Target, the bacterial ribosomal silencing factor RsfS: MTLDELTHLAAEAIDDLKGRDLRQLEVADLTSVTDRMLLVTGTSNRHVKSIANAVIMASKQSGRRPLGIEGLDQAEWVLVDLGDVVVHVMTAQSRAFYQLEKLWSAPGEGDISEPEAGSEDLGAGS

Starting nanobody, numbered sequentially along the chain: EVQLVESGGGLVQPGGSLRLSCTTSTSISSFIAMGWYRQAPGKQRELVASISSVGNTEYADSMKGRFTISRDNARNTVFLEMNNLTTEDTAVYYCNAQELEGGGIPTDYWGQGTQVTVSS

Computed backbone of the complex, before any changes:
């Protein structure tokens, strides 16, 4: 399974559960532990748990067992380690407290999170 | 290796104040959070205060208004200002740092602890 296929599998599970503010970070040049991080927000602890479980199930159904799962019981911040991709599912409060995307962004990268400098059509939220 | 060294503990009277410091061997900007925990004899270690890499703070309810966490990136140090201390604040205070190694499972680092004793 390629990195992009694994990412798509996780992202699709997240979208099916209506995860919010999905952010994809390329971290291969910053660390050797994983290549890509997905950050997503759930609207409640139960929603966070549901999103995380959907990612876990999608990975298992593809024949790839998660290497690690942390935080599922409390569901304030759940980490699902898929090897080449690590998925972080967080409540809005946890997402705001840590702001992990700033830790993994070089100066200037966070300003252009999409390649098209904000020229996209105005869509409805979610 | 990451090392955390606490200082500033000691004996203080009820109503008194102390300032704890924790200095790291590594730049504190590399941690996603740093914080203070405490453990009294026979009790579980509990959160006192935490500060994220972006400066957001979190406090246990019983410490709100009495304790203040802050950080000095230039000195690789996190501080805990403790005011209006009571005998119930007597504990070993531990510095904690969380590192997210390569997007994997977070790693916690702990200091050896510093004793705070509040007594007449």
């Amino acid at each position: 399974m390629t990195l992009d296929e694994l990412t798509h599998l996780a992202a699709e599970a997240i979208d099916d559960l209506k995860g919010r503010d999905l952010r994809q970070l390329e971290v291969a040049d910053l660390t050797s532990v994983t290549d890509r991080m997905l950050l997503v927000t759930g609207t409640s602890n139960r929603h966070v748990k549901s999103i995380a479980n959907a990612v876990i199930m999608a990975s298992k159904q593809s024949g790839r067992r998660p290497l690690g799962i942390e935080g599922l019981d409390q569901a304030e911040w759940v980490l699902v380690d898929l090897g080449d991709v690590v998925v972080h599912v967080m409540t809005a409060q946890s997402r705001a407290f840590y702001q992990l995307e700033k830790l993994w962004s070089a100066p200037g990268e966070g300003d252009i999170s999409e390649p098209e400098a904000g020229s996209e059509d105005l869509g409805a939220g979610s | 290796e990451v090392q955390l060294v606490e200082s500033g503990g000691g004996l203080v009277q009820p109503g008194g104040s102390l300032r704890l410091s924790c200095t790291t061997s590594t730049s504190i900007s590399s941690f996603i959070a740093m914080g203070w925990y405490r453990q009294a004899p026979g009790k579980q270690r509990e959160l006192v205060a935490s500060i994220s890499s972006v400066g957001n703070t979190e406090y246990a309810d019983s410490m709100k208004g009495r304790f203040t966490i802050s950080r000095d990136n230039a000195r690789n140090t996190v501080f805990l200002e403790m005011n209006n201390l009571t005998t119930e604040d007597t504990a070993v205070y531990y510095c904690n740092a969380q590192e997210l190694e390569g997007g994997g499972i977070p790693t916690d680092y702990w200091g050896q602890g510093t004793q705070v004793t509040v007594s007449s």

Nothing here was made or assayed; all structures and binding effects were computed.

## Round 1: N56R

The binder's Asn56, in CDR2, hydrogen-bonded to the backbone of target Ala96 and Phe97 and lay against Phe97. Arginine there was predicted to be tolerated, with no real gain, so the starting design remained the incumbent. Arg56 lost the hydrogen bonds but still covered Phe97, suggesting that its long stem could compensate through packing.

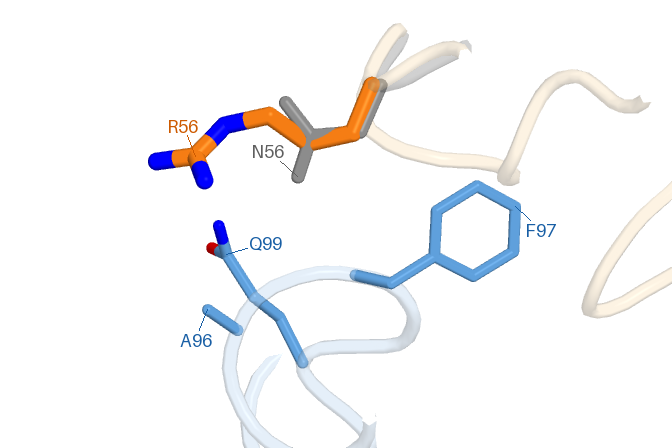
N56R beside target Ala96, Phe97 and Gln99, with the old side chain gray, the new one orange and target residues blue. Only one of the repeated predictions is pictured each time, with dashes for its possible hydrogen bonds; the discussion ignores those that don't recur across predictions.

## Round 2: I51Y

Ile51 of CDR2 only grazed target Phe97. The replacement was predicted to leave binding essentially unchanged and was not kept. Tyr51 hardly reached Phe97 either, so the ring apparently added no useful surface. Elsewhere, binder Leu100 lost touch with the target's own Leu100.

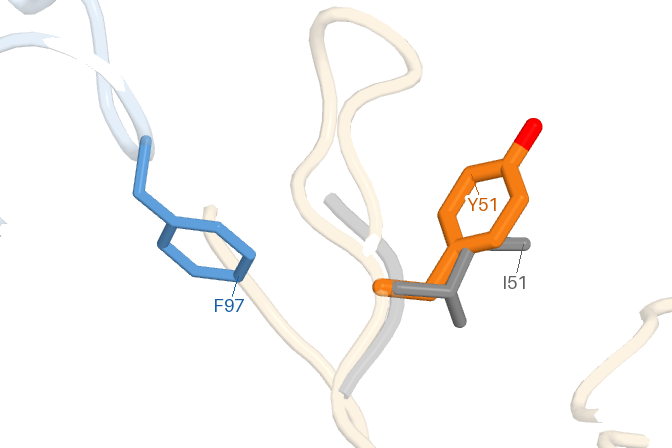
I51Y near target Phe97, with the old binder laid onto the new pose.

## Round 3: I51M, S52W, L100V

Besides Ile51, this round changed CDR2's Ser52, which rested on target Phe97 and hydrogen-bonded to its backbone, and CDR3's Leu100, which sat against target Trp77, Leu100 and Trp104. The variant was expected to be a far weaker binder. No reliable pose emerged. Tryptophan may have crowded the serine's site, and valine may have shortened a hydrophobic contact, but the effects could not be separated.

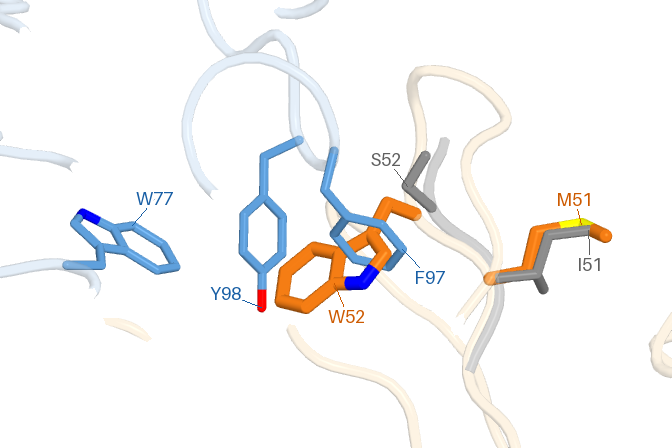
S52W and I51M with target Trp77, Phe97 and Tyr98, the variant laid onto the earlier pose.

## Round 4: S30L, S52F, G102S

Ser30 of CDR1 had no stable contact, Ser52 held target Phe97, and Gly102 of CDR3 brushed target Thr31 and Val33. Together the replacements were predicted to weaken binding greatly. The complex could not be modelled with confidence. A bulky ring at position 52 was again a suspect, though not an isolated one.

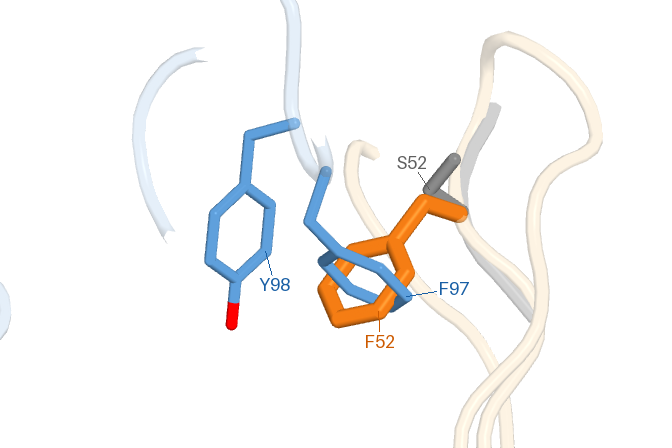
S52F with target Phe97 and Tyr98, the variant laid onto the earlier pose.

## Round 5: G104V

Gly104 of CDR3 made only glancing contact with target Leu79. Valine was predicted to strengthen binding, and this variant became the incumbent.

The pose shifted, with Val104 settling against target Val33, Met37 and Val86. The backbones of binder Gly102 and Gly103 gained hydrogen bonds to target Thr31 and Trp104, respectively, and binder Gln98 packed on target Tyr98. Contacts with target Glu70, Leu100 and Lys102 were lost. The likely benefit was a branched, nonpolar side chain covering a hydrophobic patch that glycine could not fill.

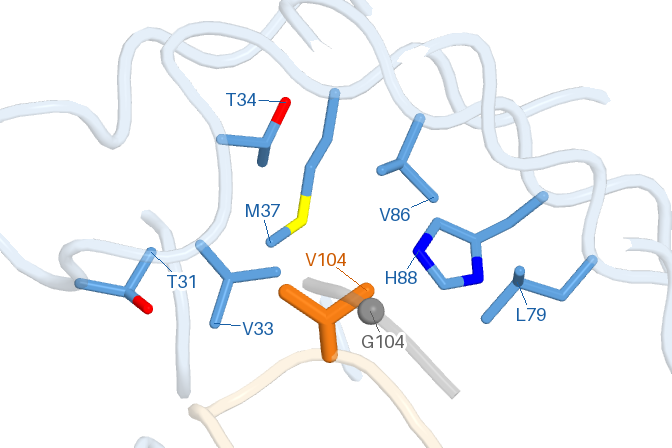
G104V among target Val33, Met37, Leu79 and Val86.

## Round 6: S30I, L100F, G103N

In the new incumbent, Ser30 remained free, Leu100 lay against target Trp77 and Trp104, and Gly103 bonded through its backbone to that Trp104. This set was predicted to be damaging and was dropped.

Ile30 found no partner, Phe100 reached the same tryptophans, and Asn103 merely skimmed target Val33. In a shifted pose, the backbone bonds from binder positions 102 and 103 disappeared, as did Val104's contact with target Met37. A larger ring or the loss of a flexible glycine may have reshaped CDR3.

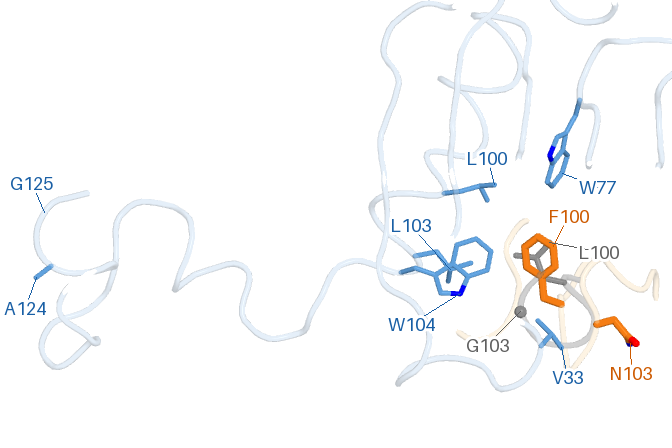
L100F and G103N near target Val33, Trp77 and Trp104.

## Round 7: S52R

Ser52, still hydrogen-bonded to the backbone of target Phe97, was changed alone. Arginine was predicted to weaken binding severely. No credible pose remained, and this time the loss belonged to position 52 itself. The site probably needed a short polar group close to the target backbone and had no room for a long side chain.

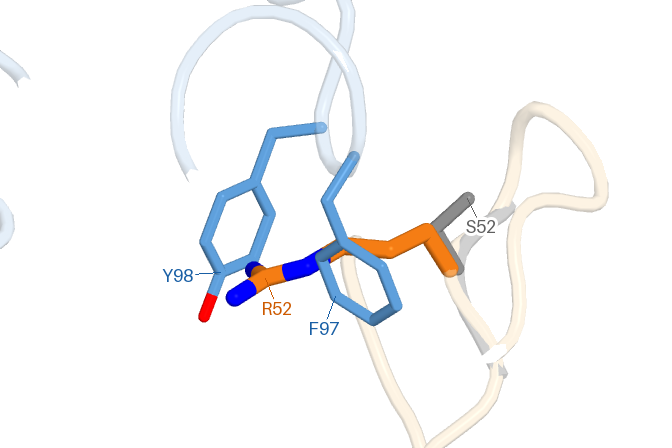
S52R with target Phe97 and Tyr98, the variant laid onto the earlier pose.

## Round 8: Q98E, P106R

In CDR3, Gln98 hydrogen-bonded to and packed on target Tyr98, while Pro106 rested on target Trp77. The pair was predicted to be advantageous, and both replacements were carried forward.

Glu98 preserved the glutamine's interactions. Arg106 lay along target Trp77 and Leu79 and hydrogen-bonded to the Trp77 backbone. As the pose adjusted, binder Leu100 reached target His88, although the bonds to target Thr31 and Trp104 were lost. Arginine offered reach and a donor that proline lacks, while glutamate may have been a better acceptor for the tyrosine hydroxyl. Neither was tried alone.

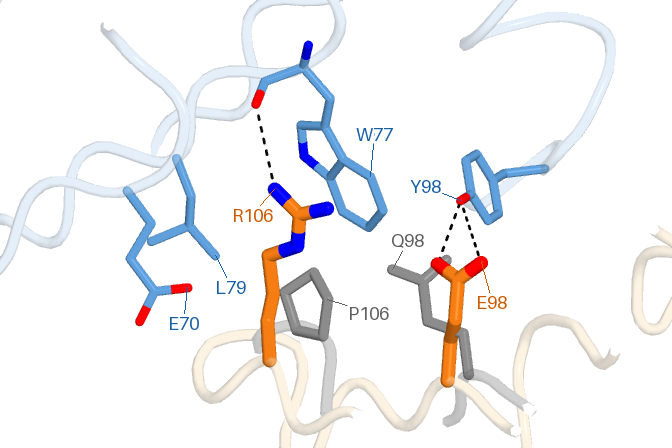
P106R and Q98E with target Glu70, Trp77, Leu79 and Tyr98.

## Round 9: S52M, G103M

Ser52 retained its hold on target Phe97, and the backbone of Gly103 now bonded to target His88. With methionine at both positions, the design was expected to be a much weaker binder. Its placement was uncertain. The result fitted a size limit at position 52, though losing the glycine could also have contributed.

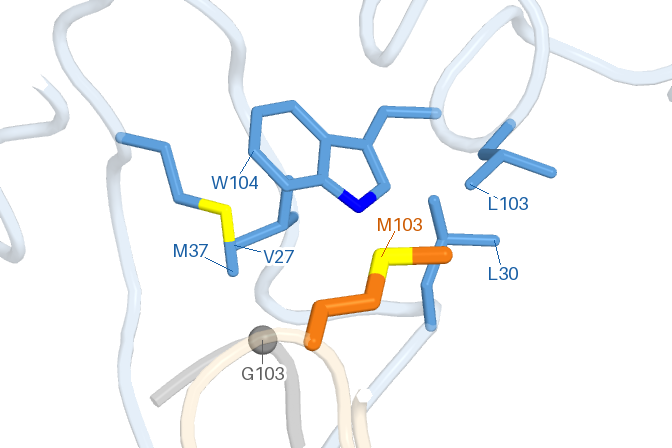
G103M with target Leu30, Met37, Leu103 and Trp104.

## Round 10: I32M, V104Q, R106V

Ile32 of CDR1 nestled against target Trp77, Tyr98 and Leu103. Val104 touched target Val33, Thr34, Asp81 and Val86, and Arg106 engaged target Trp77 and Leu79. Replacing all three was predicted to be highly damaging. There was no dependable pose to inspect. Plausibly, glutamine was too polar for the valine's patch, and valine could not supply the arginine's hydrogen bond.

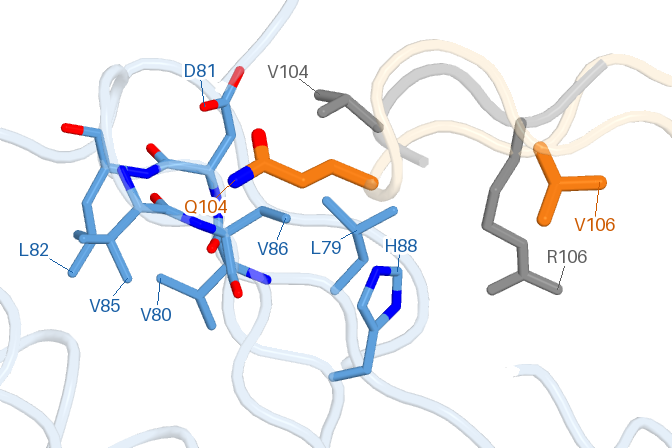
V104Q and R106V near target Leu79, Asp81 and Val86, the variant laid onto the earlier pose.

## Round 11: A33G

The methyl group of CDR1's Ala33 sat against target Phe97 and Tyr98. Removing it was predicted to weaken binding, so alanine stayed. Gly33 made no lasting contact, and binder Val54 and Glu58 let go of target Lys102 and Gln93, respectively. Even this small group seemed to fill useful space beside the aromatic rings.

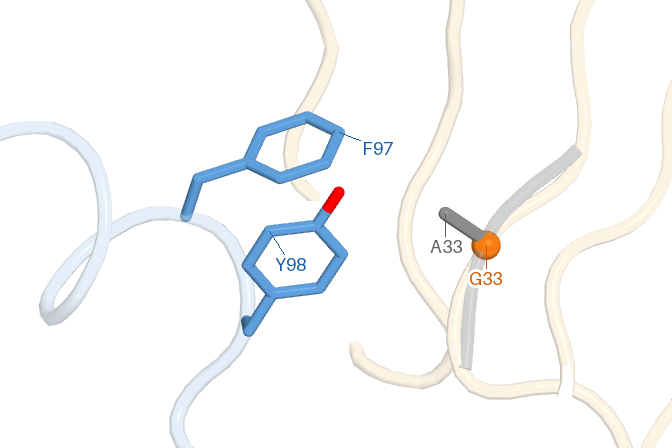
A33G beside target Phe97 and Tyr98.

## Round 12: S30R, E58R, I105S

Neither Ser30 nor CDR3's Ile105 had a steady partner, while Glu58 hydrogen-bonded to target Gln93 and leaned on Phe97. The resulting design was expected to be a stronger binder and took over as incumbent.

Arg30 stayed free, Arg58 kept only the Phe97 packing, and Ser105 lightly touched target Glu70 and Leu79. Binder Arg106 gained packing and a backbone hydrogen bond with Glu70, and Gly102 regained its bond to target Thr31, while contacts with target Asp81 and the Gly103 bond to His88 lapsed. The new side chains' own contacts explained little. Added positive charge may have suited this acidic target, or serine may have let CDR3 settle.

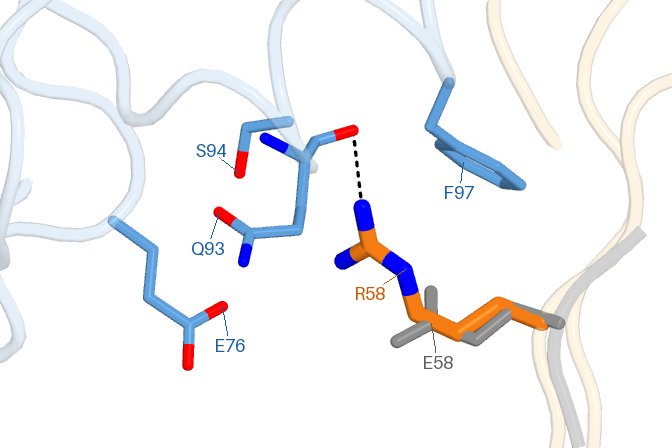
E58R with target Glu76, Gln93 and Phe97.

## Round 13: S52N, N56K, S105E

Ser52 and Asn56 bonded to the target backbone around Phe97, and Ser105 lay at the edge of target Glu70. These replacements were predicted to weaken binding sharply.

Asn52 kept the serine's interactions in a shifted pose, whereas Lys56 packed on target Ala96 and Phe97 without hydrogen bonding. Glu105 brought its negative charge close to Glu70, and binder Val54 left target Gln99. Repulsion was a plausible cause, perhaps compounded by strain in CDR2.

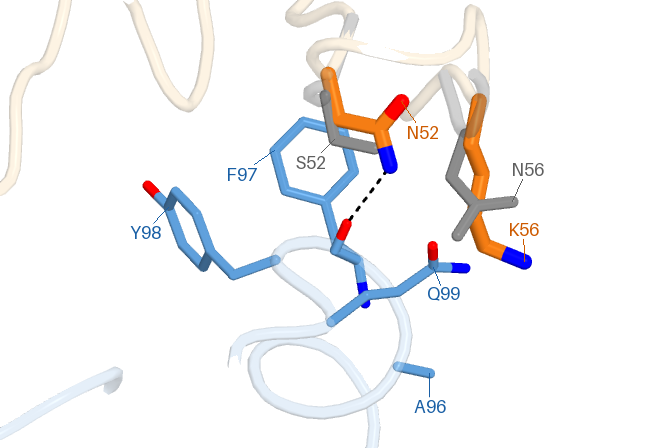
N56K and S52N with target Ala96, Phe97, Tyr98 and Gln99.

## Round 14: L100W, G102V, R106L

Binder Leu100 contacted target Trp77, His88, Leu100 and Trp104; Gly102 bonded to target Thr31; and Arg106 spanned target Glu70, Trp77 and Leu79. A far weaker binder was expected from this combination.

The pose moved. Trp100 lay against target Met37, Leu79, His88 and Trp104, and Val102 touched Thr31 without the hydrogen bond. Leu106 had no stable contact, and binder Val104 lost target Thr34 and Val86. Extra hydrophobic bulk apparently could not make up for the loop's former fit.

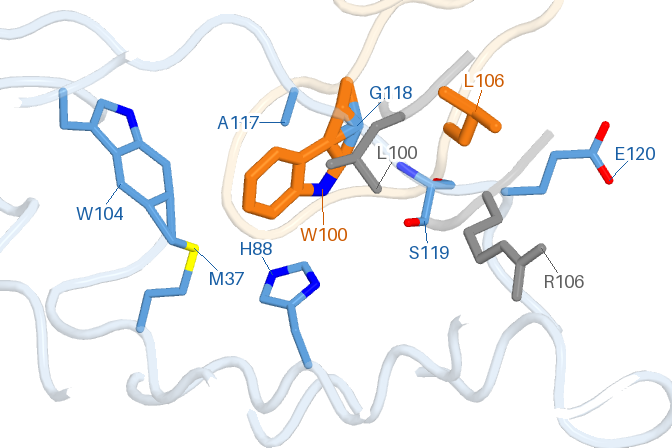
L100W and R106L, with target Met37, His88 and Trp104.

## Round 15: N56H, G102Y

Asn56 bonded to the backbone of target Ala96 and Phe97, and Gly102 to target Thr31. Rings at both positions were predicted to be very damaging. The nanobody docked differently, with His56 on target Leu67 and Tyr102 against target Trp77, Tyr98 and Leu100. The tyrosine may have competed for the aromatic surface that other binder residues had occupied.

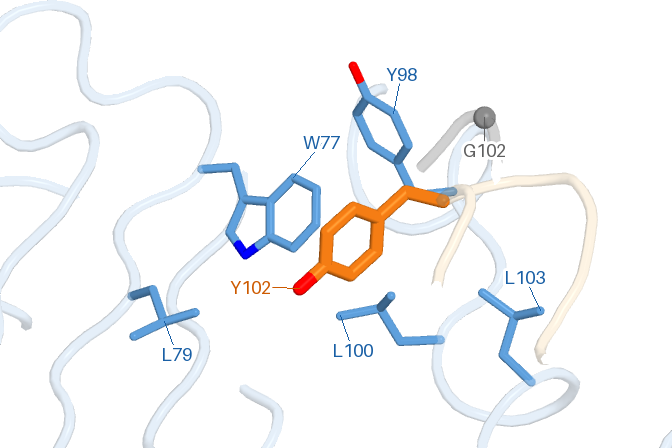
G102Y with target Trp77, Tyr98 and Leu100, the old binder laid onto the new pose.

## Round 16: T26S, S50L, N56I

Thr26 of CDR1 had no regular contact, while Ser50 and Asn56 of CDR2 both met target Phe97. The change was predicted to weaken binding greatly. Ser26 stayed unengaged, but the binder adopted another pose, putting Leu50 on target Ser32 and Ile56 on target Val33, Leu79 and Val86. A greasier CDR2 may have been drawn to the patch that had held Val104.

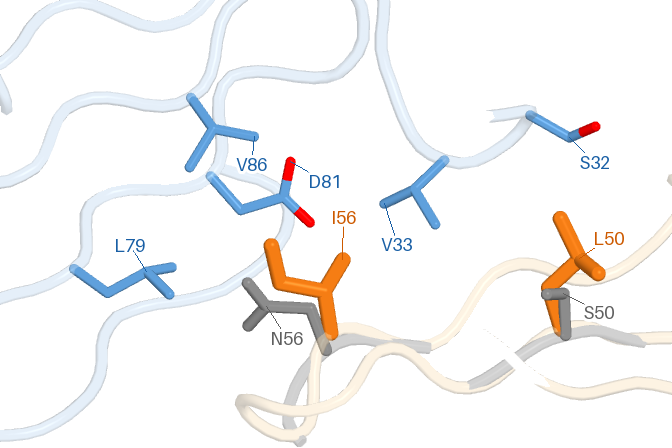
N56I and S50L near target Ser32, Val33, Leu79 and Val86, the old binder laid onto the new pose.

## Round 17: V54N

Val54 of CDR2 rested on target Gln99. Asparagine was predicted to be tolerated without improving binding, and the incumbent stood. Asn54 hydrogen-bonded to the backbone of target Tyr98 and touched Lys102, while binder Asn56 gained a bond to Gln99. The new bonds may simply have offset the cost of shedding water.

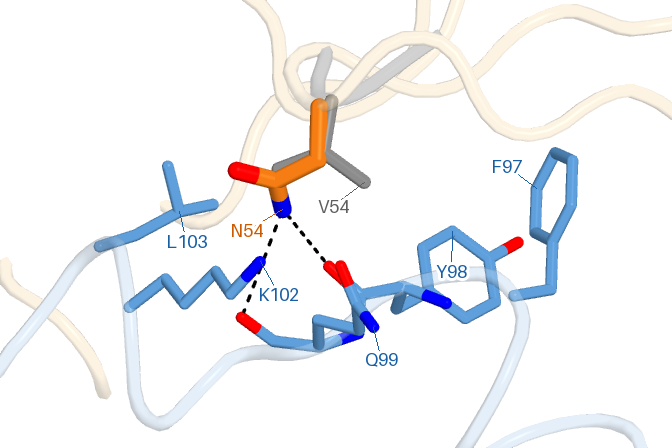
V54N with target Tyr98, Gln99 and Lys102.

## What the predictions favored

The best design was the incumbent from round 12, carrying S30R, E58R, Q98E, G104V, I105S and P106R. It had a confidently modelled interface and was expected to be a far stronger binder than the start.

Final sequence: EVQLVESGGGLVQPGGSLRLSCTTSTSISRFIAMGWYRQAPGKQRELVASISSVGNTRYADSMKGRFTISRDNARNTVFLEMNNLTTEDTAVYYCNAEELEGGVSRTDYWGQGTQVTVSS

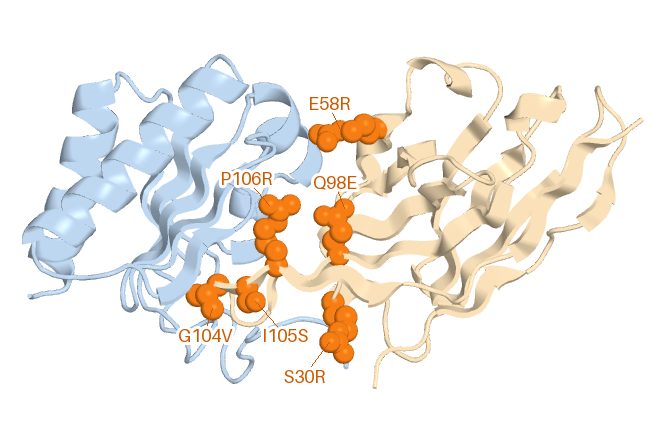
The final complex, with the target pale blue, the binder pale orange and the side chains that differ from the start as orange spheres.

Around target Phe97 and Tyr98, the predictions favored a close fit: nonpolar Ile32 and Ala33 from the binder, small polar Ser52 at the target backbone, and a hydrogen-bond acceptor such as Glu98 for the tyrosine. Binder position 54 accepted valine or asparagine. Position 56 accepted asparagine or arginine, while other residues there appeared only in unfavorable combinations.

In CDR3, they favored a compact hydrophobic residue at 104 for target Val33 and Val86, the clearest isolated gain. Leu100 against the target's tryptophans, flexible glycines at 102 and 103, and a long hydrogen-bond donor at 106 beside target Glu70 and Trp77 were supported only by combined replacements.

The changes to avoid were enlarging Ser52 and removing the Ala33 methyl. With less certainty, the predictions also disfavored a polar residue at 104, an acid near target Glu70, and added hydrophobic bulk in CDR2 or at the tip of CDR3.